The site on ribosomal RNA small subunit methyltransferase G from Flavobacteriales poses a mixed chemical problem: a binder must cover a cluster of phenylalanines while accommodating the lysines and backbone polar groups beside them. The binder here is a 115-residue nanobody. All structures and binding effects described are computed, not measured.

Target sequence: MELKKKFPLLSKTQIDKFLLFEKLIKNWNKKVNLISRKDIEFLFERHISYSLSITFFFKFKTATKILDVGTGGGFPGIPLAIFFPNVEFTLIDRTKKKIKVIDSIKEDLKIKNIKTIVGDVKNIKCKFDFILGRAVSKMEKFVPLVKKNILVQKDESGIIYLKGGKLDYEEERFPNLKVFSLKNMFESNFFETKKIVYIPQNDI

Starting nanobody: QVQLVESGGGLVQAGGSLRLSCAASGFTFTGFVMYWYRQAPGKEREWVAAISGVVSYSEYADSVKGRFTISRDNAKNTVYLQMNSLKPEDTAVYYCYVYAGREYWGQGTQVTVSA

Backbone model:
């Protein structure tokens, strides 16, 4: 009900997958530290809704390829893969245990548009239309790290990043940066400083 | 504060064309995904088209694909729906829509396609 209010184009099937996803993450979090104890009580708001906030500003054509770096418990990758079933997502994390959880959740949710990688993105040679990140590292380190993985030949490609706080580095470095505040998109104070940041490939 | 105002509706014969406009204000129009919906008499409101805010991409309902084109002019804060090869089944009130913290709907513009 509340999910349908915020994301009204979701089908009943997608809503059911988000409800099951929430249950699966909560159960797995008892065994593997995917989400902090403080955040697990606010899982839907702070992780699922936050991940889905990208959909307020982006739609992707069929077969768009997206890399989620440092996906952790599958965020933002899994929520977006449920929302965009015709978009191809690759989820990478260094932690083998976390990727095993994602593989189990992928199977339980019957998600067909996710591939997983255990490893460091520095060793990945594949290229993608978009790179996703959330709380991975400082942008000064993240952008050079993933630059090689962005398709140059596509009309529109780049980095989509979920960030809180100041954007001093980004605003000084990337002239075509796009910033979308989440402050007024949700009722919670959690989003007070949260932003969606888009860095077009041409600025990288 | 957010306002969406549709215009361009009217009466047209089957096979004809109309262009709808949606003037938007009160939010950062350029960044948001914008939508067209329609509601025929006695039916539920249905999605027609969407246009991405950041990347150049548009989606269409199967019933209108190939006949309708959604576009936007960010300088004018306006979304358009070009409707070609109109059919009586396209008769509906057409609504512009955005989610910008909550749902915002325009008042709608009536499109009537005569046989």
């Amino acid at each position: 009900m509340e999910l349908k209010k915020k994301f009204p184009l979701l089908s009943k099937t997608q809503i059911d997958k988000f409800l099951l996803f929430e249950k699966l993450i909560k159960n797995w979090n008892k065994k593997v530290n995917l989400i902090s104890r403080k955040d697990i009580e606010f899982l839907f708001e702070r992780h699922i809704s936050y991940s889905l906030s990208i959909t307020f500003f982006f739609k992707f054509k069929t077969a768009t390829k997206i890399l989620d770096v440092g996906t952790g418990g599958g965020f933002p990758g899994i929520p977006l893969a449920i929302f965009f079933p015709n978009v191809e997502f690759t989820l990478i994390d260094r932690t083998k245990k976390k990727i095993k959880v994602i593989d189990s959740i992928k199977e339980d949710l019957k998600i067909k548009n996710i591939k997983t990688i255990v490893g460091d993105v520095k060793n990945i040679k594949c290229k993608f239309d978009f790179i996703l990140g959330r709380a991975v590292s400082k942008m000064e380190k993240f952008v050079p790290l993933v630059k090689k993985n962005i398709l140059v030949q596509k009309d529109e490609s780049g980095i989509i990043y979920l960030k809180g706080g100041k954007l001093d580095y980004e605003e000084e470095r990337f002239p075509n940066l796009k910033v979308f505040s989440l402050k007024n998109m949700f009722e919670s104070n959690f989003f007070e400083t949260k932003k969606i940041v888009y860095i077009p490939q041409n600025d990288i | 504060q957010v306002q969406l105002v549709e215009s361009g509706g009217g009466l047209v014969q089957a096979g004809g064309s109309l262009r709808l406009s949606c003037a938007a204000s009160g939010f950062t129009f350029t960044g948001f995904v914008m939508y067209w919906y329609r509601q025929a008499p006695g039916k539920e409101r249905e999605w027609v088209a969407a246009i991405s805010g950041v990347v150049s991409y548009s989606e269409y309902a199967d019933s209108v694909k190939g006949r309708f084109t959604i576009s936007r002019d960010n300088a004018k804060n306006t979304v358009y729906l070009q409707m070609n090869s109109l059919k009586p089944e396209d008769t509906a009130v057409y609504y512009c829509y955005v989610y910008a913290g909550r749902e915002y709907w325009g008042q709608g513009t009536q499109v009537t396609v005569s046989a």

Numbering is sequential along each chain, not by an antibody scheme. Every mutation is in the binder, and each variant is compared with the parent, the best design up to that point.

## Variant 1: positions 31 and 54

Serine replaces Gly31 in CDR1, which grazes the target, and leucine replaces Val54 in CDR2, which contacts target Phe57, Phe58, Phe180 and Tyr198. Following these mutations, predicted binding is much weaker. Ser31 meets target Phe180, but Leu54 lacks valine's backbone hydrogen bond to Phe57, and binder Ser52 loses its hold on target Lys59. CDR2 may be unseated, though neither mutation is tested alone.

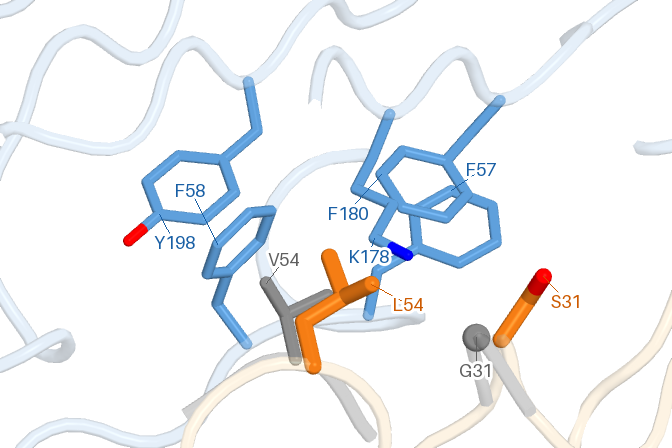
Leucine in place of Val54 and serine in place of Gly31 near target Phe57, Phe58 and Phe180, with old side chains gray, new ones orange and target residues blue. Each close-up shows one of several predicted models, with close polar atoms joined by dashes; the text goes by what most predictions agree on, which may be fewer bonds.

## Variant 2: position 101

Gly101 in CDR3 only skims target Asn184 and Met185. With leucine in its place, the nanobody is predicted to be a weaker binder. Leu101 rests against Asn184, so lost contact does not explain the result; the loop may prefer glycine's flexibility.

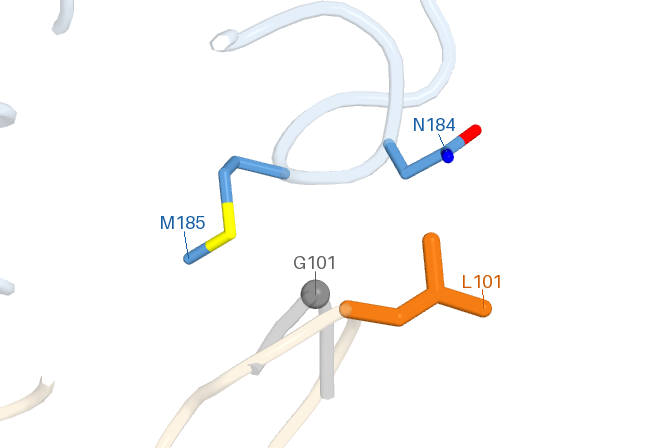
Leucine in place of Gly101, beside target Asn184 and Met185.

## Variant 3: positions 52 and 57

Alanine replaces Ser52, which hydrogen-bonds to the target's Lys59 backbone, and phenylalanine replaces Tyr57, which lies against target Lys59, Phe60 and Lys61. For predicted binding, the pair is about neutral, and the parent stays. The hydrogen bond disappears, but the packing at both CDR2 positions persists, suggesting that neither hydroxyl is essential here.

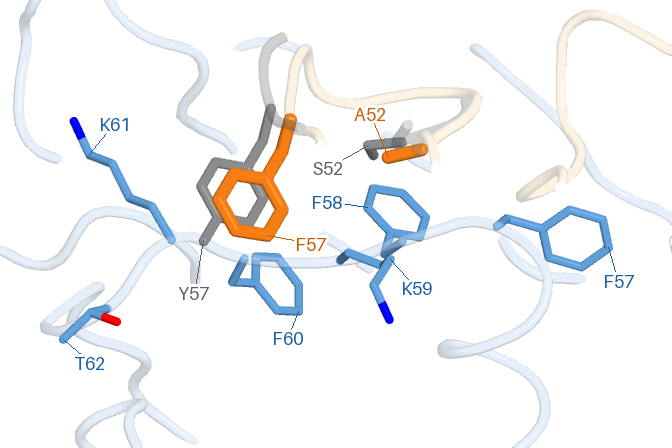
Phenylalanine in place of Tyr57 and alanine in place of Ser52, near target Lys59, Phe60 and Lys61.

## Variant 4: positions 32 and 33

In CDR1, glycine replaces Phe32, which contacts target Phe57 and Met185. Proline replaces Val33, which spans target Phe56 to Lys59 and hydrogen-bonds to the Phe56 backbone. The prediction is little change in binding, and neither mutation is kept. The binder shifts and sheds CDR1 contacts, but its Gly101 forms backbone hydrogen bonds with target Asn184 and Met185, which may compensate.

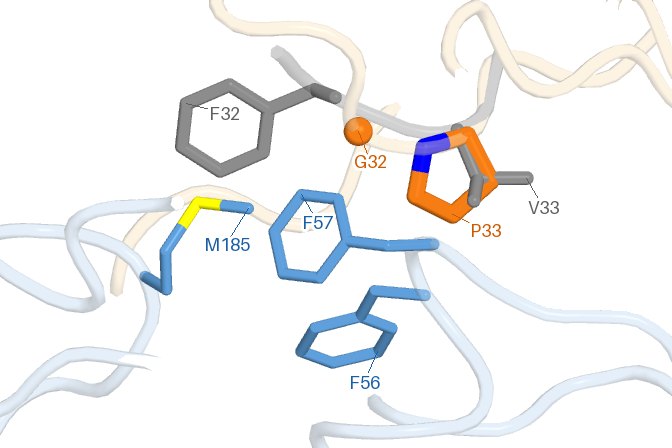
Proline in place of Val33 and glycine in place of Phe32 near target Phe56, Phe57 and Met185, with the old binder laid onto the new pose.

## Variant 5: positions 31 and 52

Asparagine replaces both Gly31, which has only glancing contacts, and Ser52, which bonds to the target's Lys59 backbone. In this variant, interaction with the target is predicted to be favored, and it becomes the parent. Asn31 lies against target Phe57 and Phe180, while Asn52 keeps the Lys59 bond. Binder Val54 loses its backbone bond, but Tyr99 gains one to target Lys6. The benefit cannot be assigned to either asparagine alone.

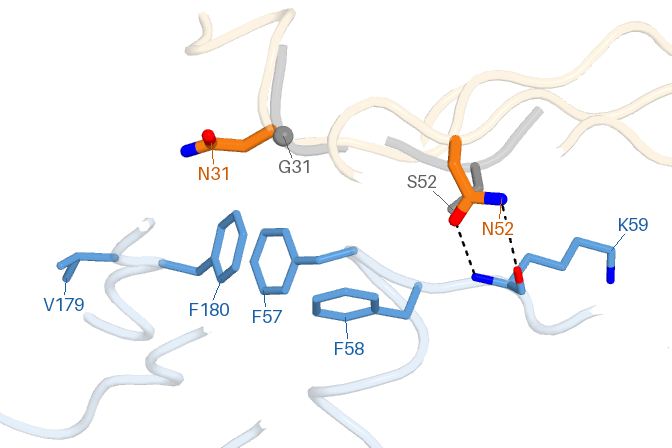
Asparagine in place of Ser52 and of Gly31, near target Phe57, Lys59 and Phe180.

## Variant 6: positions 33 and 55

Isoleucine replaces Val33, now against target Phe57, Phe58 and Lys59, and also Val55 in CDR2, which contacts target Phe58, Phe130, Glu156 and Tyr198. Placed in the parent, these mutations shift predicted binding favorably, and both are carried forward. Ile33 adds packing on target Phe56, although its backbone bond there is lost, and Ile55 reaches Phe60. The extra carbon plausibly fills space among the aromatic rings at one or both positions.

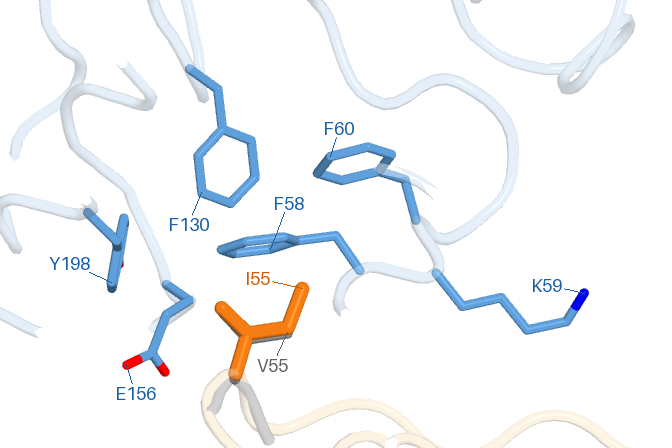
Isoleucine in place of Val55, among target Phe58, Phe60, Phe130 and Tyr198.

## Variant 7: position 33

Lysine replaces Ile33, which covers target Phe56 to Lys59. Following this mutation, the binder is expected to bind far more weakly. The pose shifts, Lys33 merely brushes target Leu9, and binder Asn31 and Phe32 also lose contacts. A positive charge probably fits poorly among phenylalanines and next to the target's own Lys59.

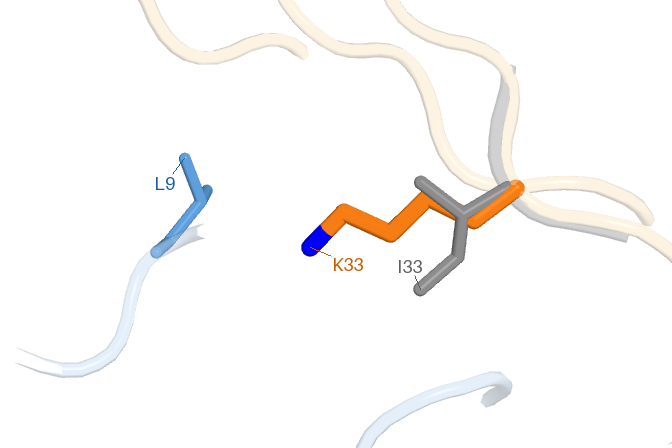
Lysine in place of Ile33 near target Leu9, with the old binder laid onto the new pose.

## Variant 8: position 57

The binder's Tyr57 lies along target Lys59, Phe60 and Lys61. Substituting glutamine gives a weaker binder in the model. Gln57 hydrogen-bonds to the Lys61 backbone but leaves the other two residues, and binder Ile55 loses target Phe60. The new bond apparently cannot replace the broad face of a ring.

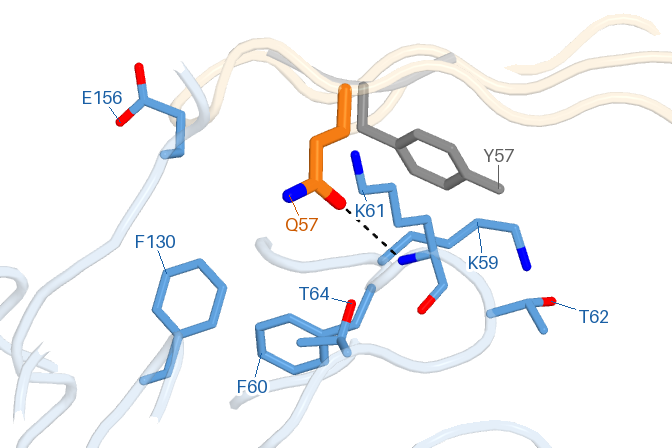
Glutamine in place of Tyr57, beside target Lys59, Phe60 and Lys61.

## Variant 9: positions 57 and 99

Serine replaces Tyr57, removing the ring beside target Lys59 to Lys61. Tryptophan replaces Tyr99 in CDR3, which contacts target Lys6, Pro8, Phe56 and Met185. For predicted binding, the combination is detrimental. Ser57 scarcely reaches the target, while Trp99 keeps tyrosine's neighbors without its bond to the Lys6 backbone. Losing the ring at 57 is a plausible cause, as in variant 8, but tryptophan may contribute.

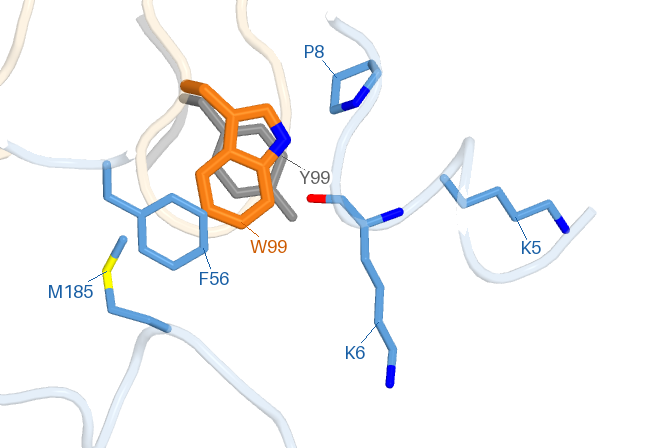
Tryptophan in place of Tyr99, near target Lys6, Pro8, Phe56 and Met185.

## Variant 10: positions 52 and 101

Serine replaces both Asn52, which bonds to the target's Lys59 backbone, and Gly101, which skims target Asn184 and Met185. The prediction is sharply reduced binding. Neither serine makes firm contact, and binder Tyr99 loses its hold on target Lys6 and Pro8. Serine at 52 does form the Lys59 bond in the starting design, so its reach seems to depend on the surrounding residues; the change at 101 may also be costly.

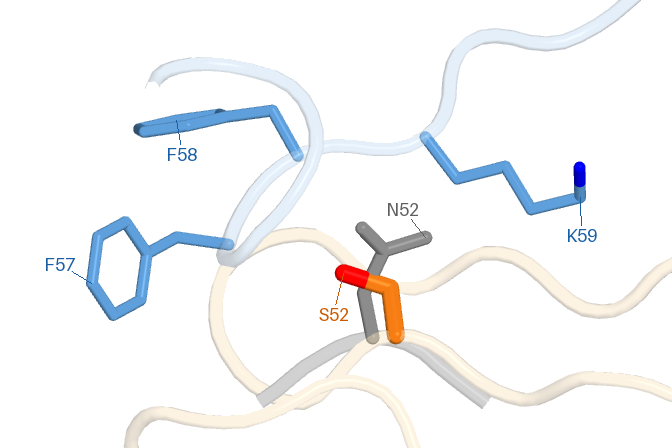
Serine in place of Asn52, near target Phe57, Phe58 and Lys59.

## Variant 11: position 99

Valine replaces Tyr99, which bonds to the target's Lys6 backbone and contacts Pro8, Phe56 and Met185. In this variant, the modelled interaction is favored, making it the new parent. Val99 gives up target Lys6 and Met185 and sits against Pro8, Leu9 and Phe56. Binder Phe32 now meets target Phe56, and Ile33 recovers the backbone bond to it. A compact nonpolar side chain may let CDR1 settle closer.

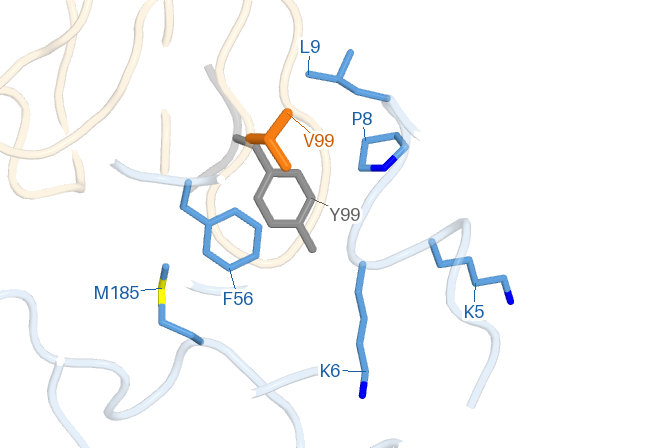
Valine in place of Tyr99, near target Pro8, Leu9 and Phe56.

## Variant 12: position 33

Glutamine replaces Ile33, which covers target Phe56 to Lys59 and bonds to the Phe56 backbone. Placed in the parent, it shifts predicted binding very unfavorably. No reliable bound arrangement emerges, so new contacts cannot be described. Together with the lysine result, this suggests that the position rejects long polar side chains, charged or not.

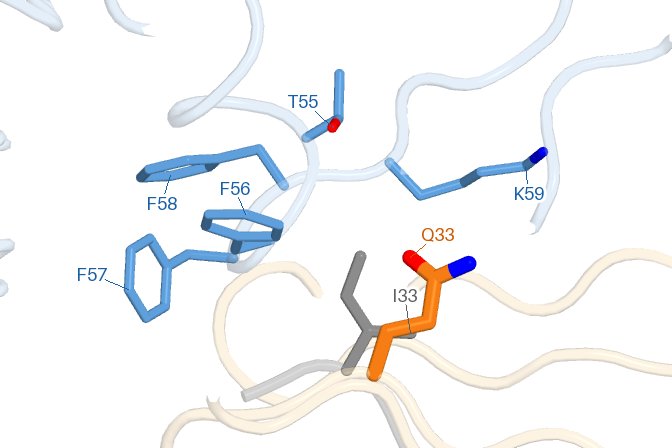
Glutamine in place of Ile33, with target Phe56, Phe57, Phe58 and Lys59.

## Variant 13: positions 32 and 99

Methionine replaces Phe32, which contacts target Phe56, Phe57 and Met185, and threonine replaces Val99, which contacts target Pro8, Leu9 and Phe56. Following these mutations, computed binding is weaker. Met32 loses Met185, and Thr99 loses Phe56. Either removing the ring or bringing a hydroxyl into this nonpolar patch could account for the decline.

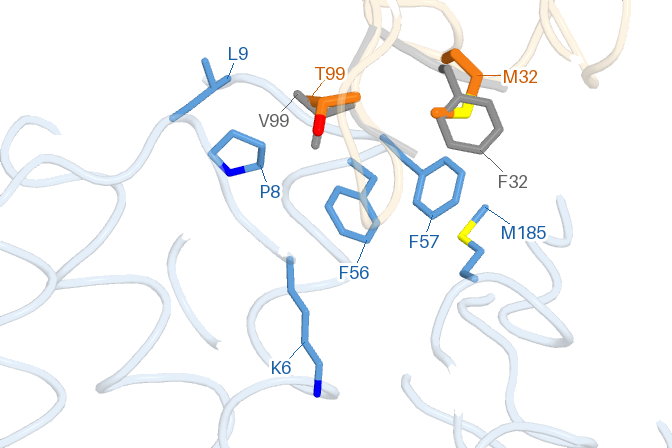
Threonine in place of Val99 and methionine in place of Phe32, near target Pro8, Leu9, Phe56 and Met185.

## Variant 14: positions 31 and 32

Tyrosine replaces Asn31, which lies against target Phe57 and Phe180, and aspartate replaces Phe32, which spans target Phe56, Phe57 and Met185. The result is predicted to be a much weaker binder. Tyr31 contacts target Lys178 and Phe180, Asp32 is nearly out of contact, and binder Ile33 loses its backbone bond. A carboxylate probably suits this hydrophobic surface poorly, though tyrosine's share is unknown.

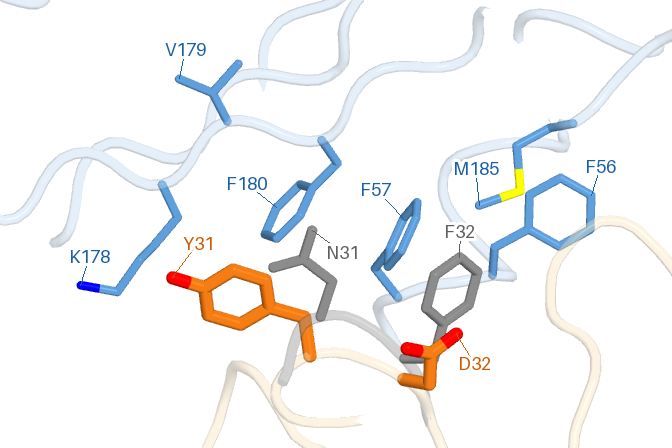
Tyrosine in place of Asn31 and aspartate in place of Phe32, near target Phe56, Phe57, Lys178 and Phe180.

## Variant 15: positions 32 and 52

Histidine replaces Phe32, the ring against target Phe56, Phe57 and Met185, and glutamine replaces Asn52, which bonds to the target's Lys59 backbone. For predicted binding, the pair is strongly detrimental. Gln52 keeps that bond and adds target Phe58, but His32 loses Phe56, and binder Ile33 loses its backbone bond. The more polar ring, the longer amide, or both may displace CDR1.

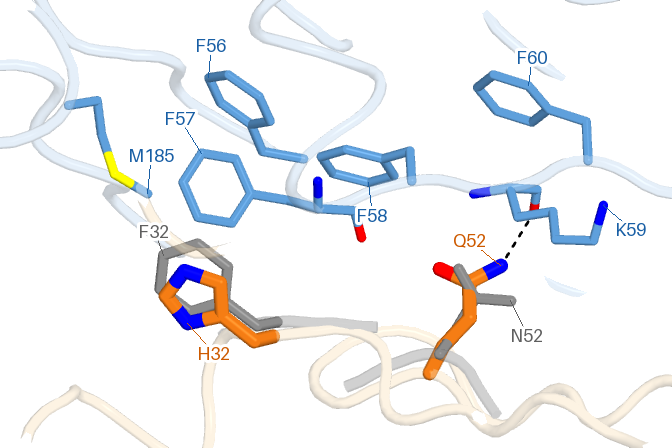
Glutamine in place of Asn52 and histidine in place of Phe32, near target Phe56, Phe58 and Lys59.

## Variant 16: positions 31 and 33

Glycine replaces Asn31, which contacts target Phe57 and Phe180, and valine replaces Ile33, which covers target Phe56 to Lys59. Both restore starting residues. Predicted binding is essentially unchanged, and the parent is retained. Gly31 makes only slight contact, while Val33 packs less on Phe56 but keeps the backbone bond. This hints that Asn52 and Ile55 matter more than the mutations that accompanied them, at least with Val99 present.

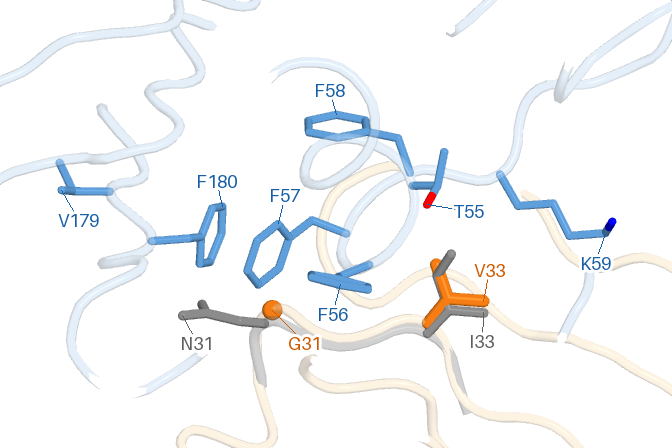
Valine in place of Ile33 and glycine in place of Asn31, near target Phe56, Phe57 and Phe180.

## Variant 17: position 55

Glycine replaces Ile55, which sits among target Phe58, Phe60, Phe130, Glu156 and Tyr198. In this variant, interaction is predicted to be heavily disfavored. The model finds no dependable placement for the binder. Removing the side chain probably empties an aromatic pocket that anchors CDR2, and glycine may also loosen the loop.

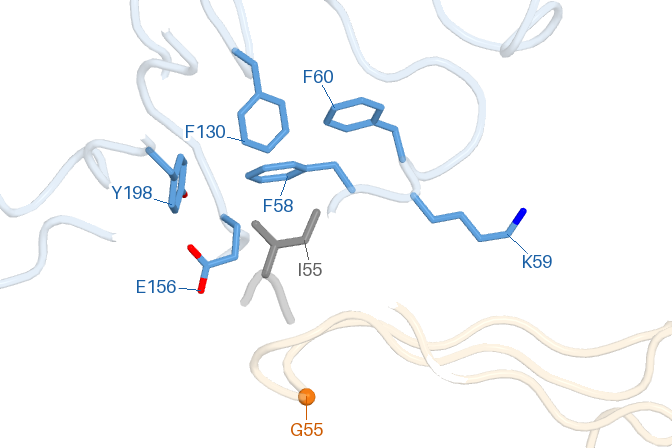
Glycine in place of Ile55 near target Phe58, Phe60, Phe130 and Tyr198, with the variant laid onto the parent's pose.

## Variant 18: position 52

Tryptophan replaces Asn52, which lies against target Lys59 and bonds to its backbone. Placed in the parent, it shifts predicted binding steeply downward. The binder moves, and Trp52 instead contacts target Leu9 and Phe56 and bonds to the Thr55 backbone. Binder Asn31 and Phe32 lose aromatic partners, suggesting that the indole is too large for the original position.

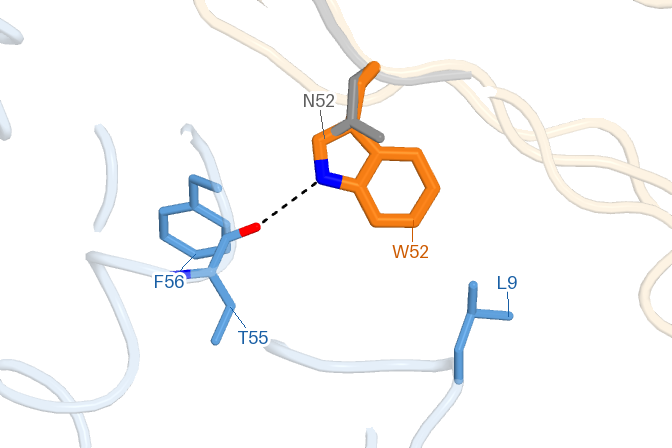
Tryptophan in place of Asn52 near target Leu9, Thr55 and Phe56, with the old binder laid onto the new pose.

## The final design and what the site favors

The best design is variant 11, which carries Asn31, Ile33, Asn52, Ile55 and Val99. It is predicted to bind much more strongly than the starting nanobody, with a confidently modelled interface.

Final sequence: QVQLVESGGGLVQAGGSLRLSCAASGFTFTNFIMYWYRQAPGKEREWVAAINGVISYSEYADSVKGRFTISRDNAKNTVYLQMNSLKPEDTAVYYCYVVAGREYWGQGTQVTVSA

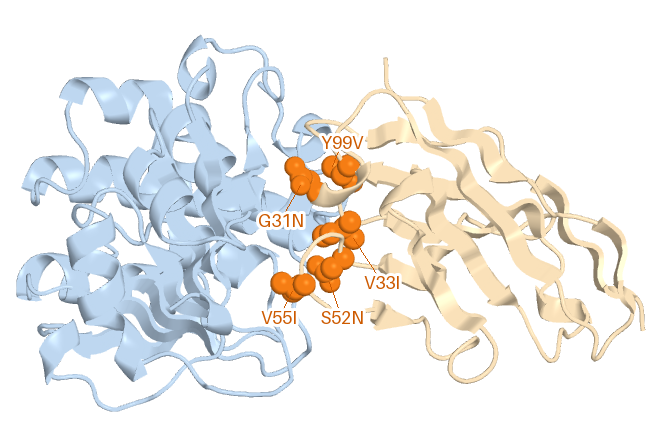
The final complex, with the target pale blue, the binder pale orange and side chains that differ from the start as orange spheres.

The predictions favor medium-sized nonpolar side chains at the core of the interface. Binder position 33 takes isoleucine or valine against target Phe56 to Lys59, with a backbone hydrogen bond to Phe56. Position 55 suits isoleucine in the pocket of target Phe58, Phe60, Phe130 and Tyr198. At 99, valine is preferred to tyrosine beside target Pro8, Leu9 and Phe56.

Around this core, the models favor an aromatic ring at binder position 57 and a compact residue at 52, where asparagine bonds to the target's Lys59 backbone. Binder Glu59 forms a salt bridge with that lysine but is untested. Phenylalanine appears the safest choice at 32, although it is only ever changed alongside another residue, and 31 accepts asparagine or glycine.

The clearest predicted liabilities are lysine or glutamine at binder position 33, glycine at 55 and tryptophan at 52, with smaller penalties for glutamine at 57 and leucine at 101. In these models, a new hydrogen bond or contact is seldom worth disturbing the packing against the target's phenylalanines.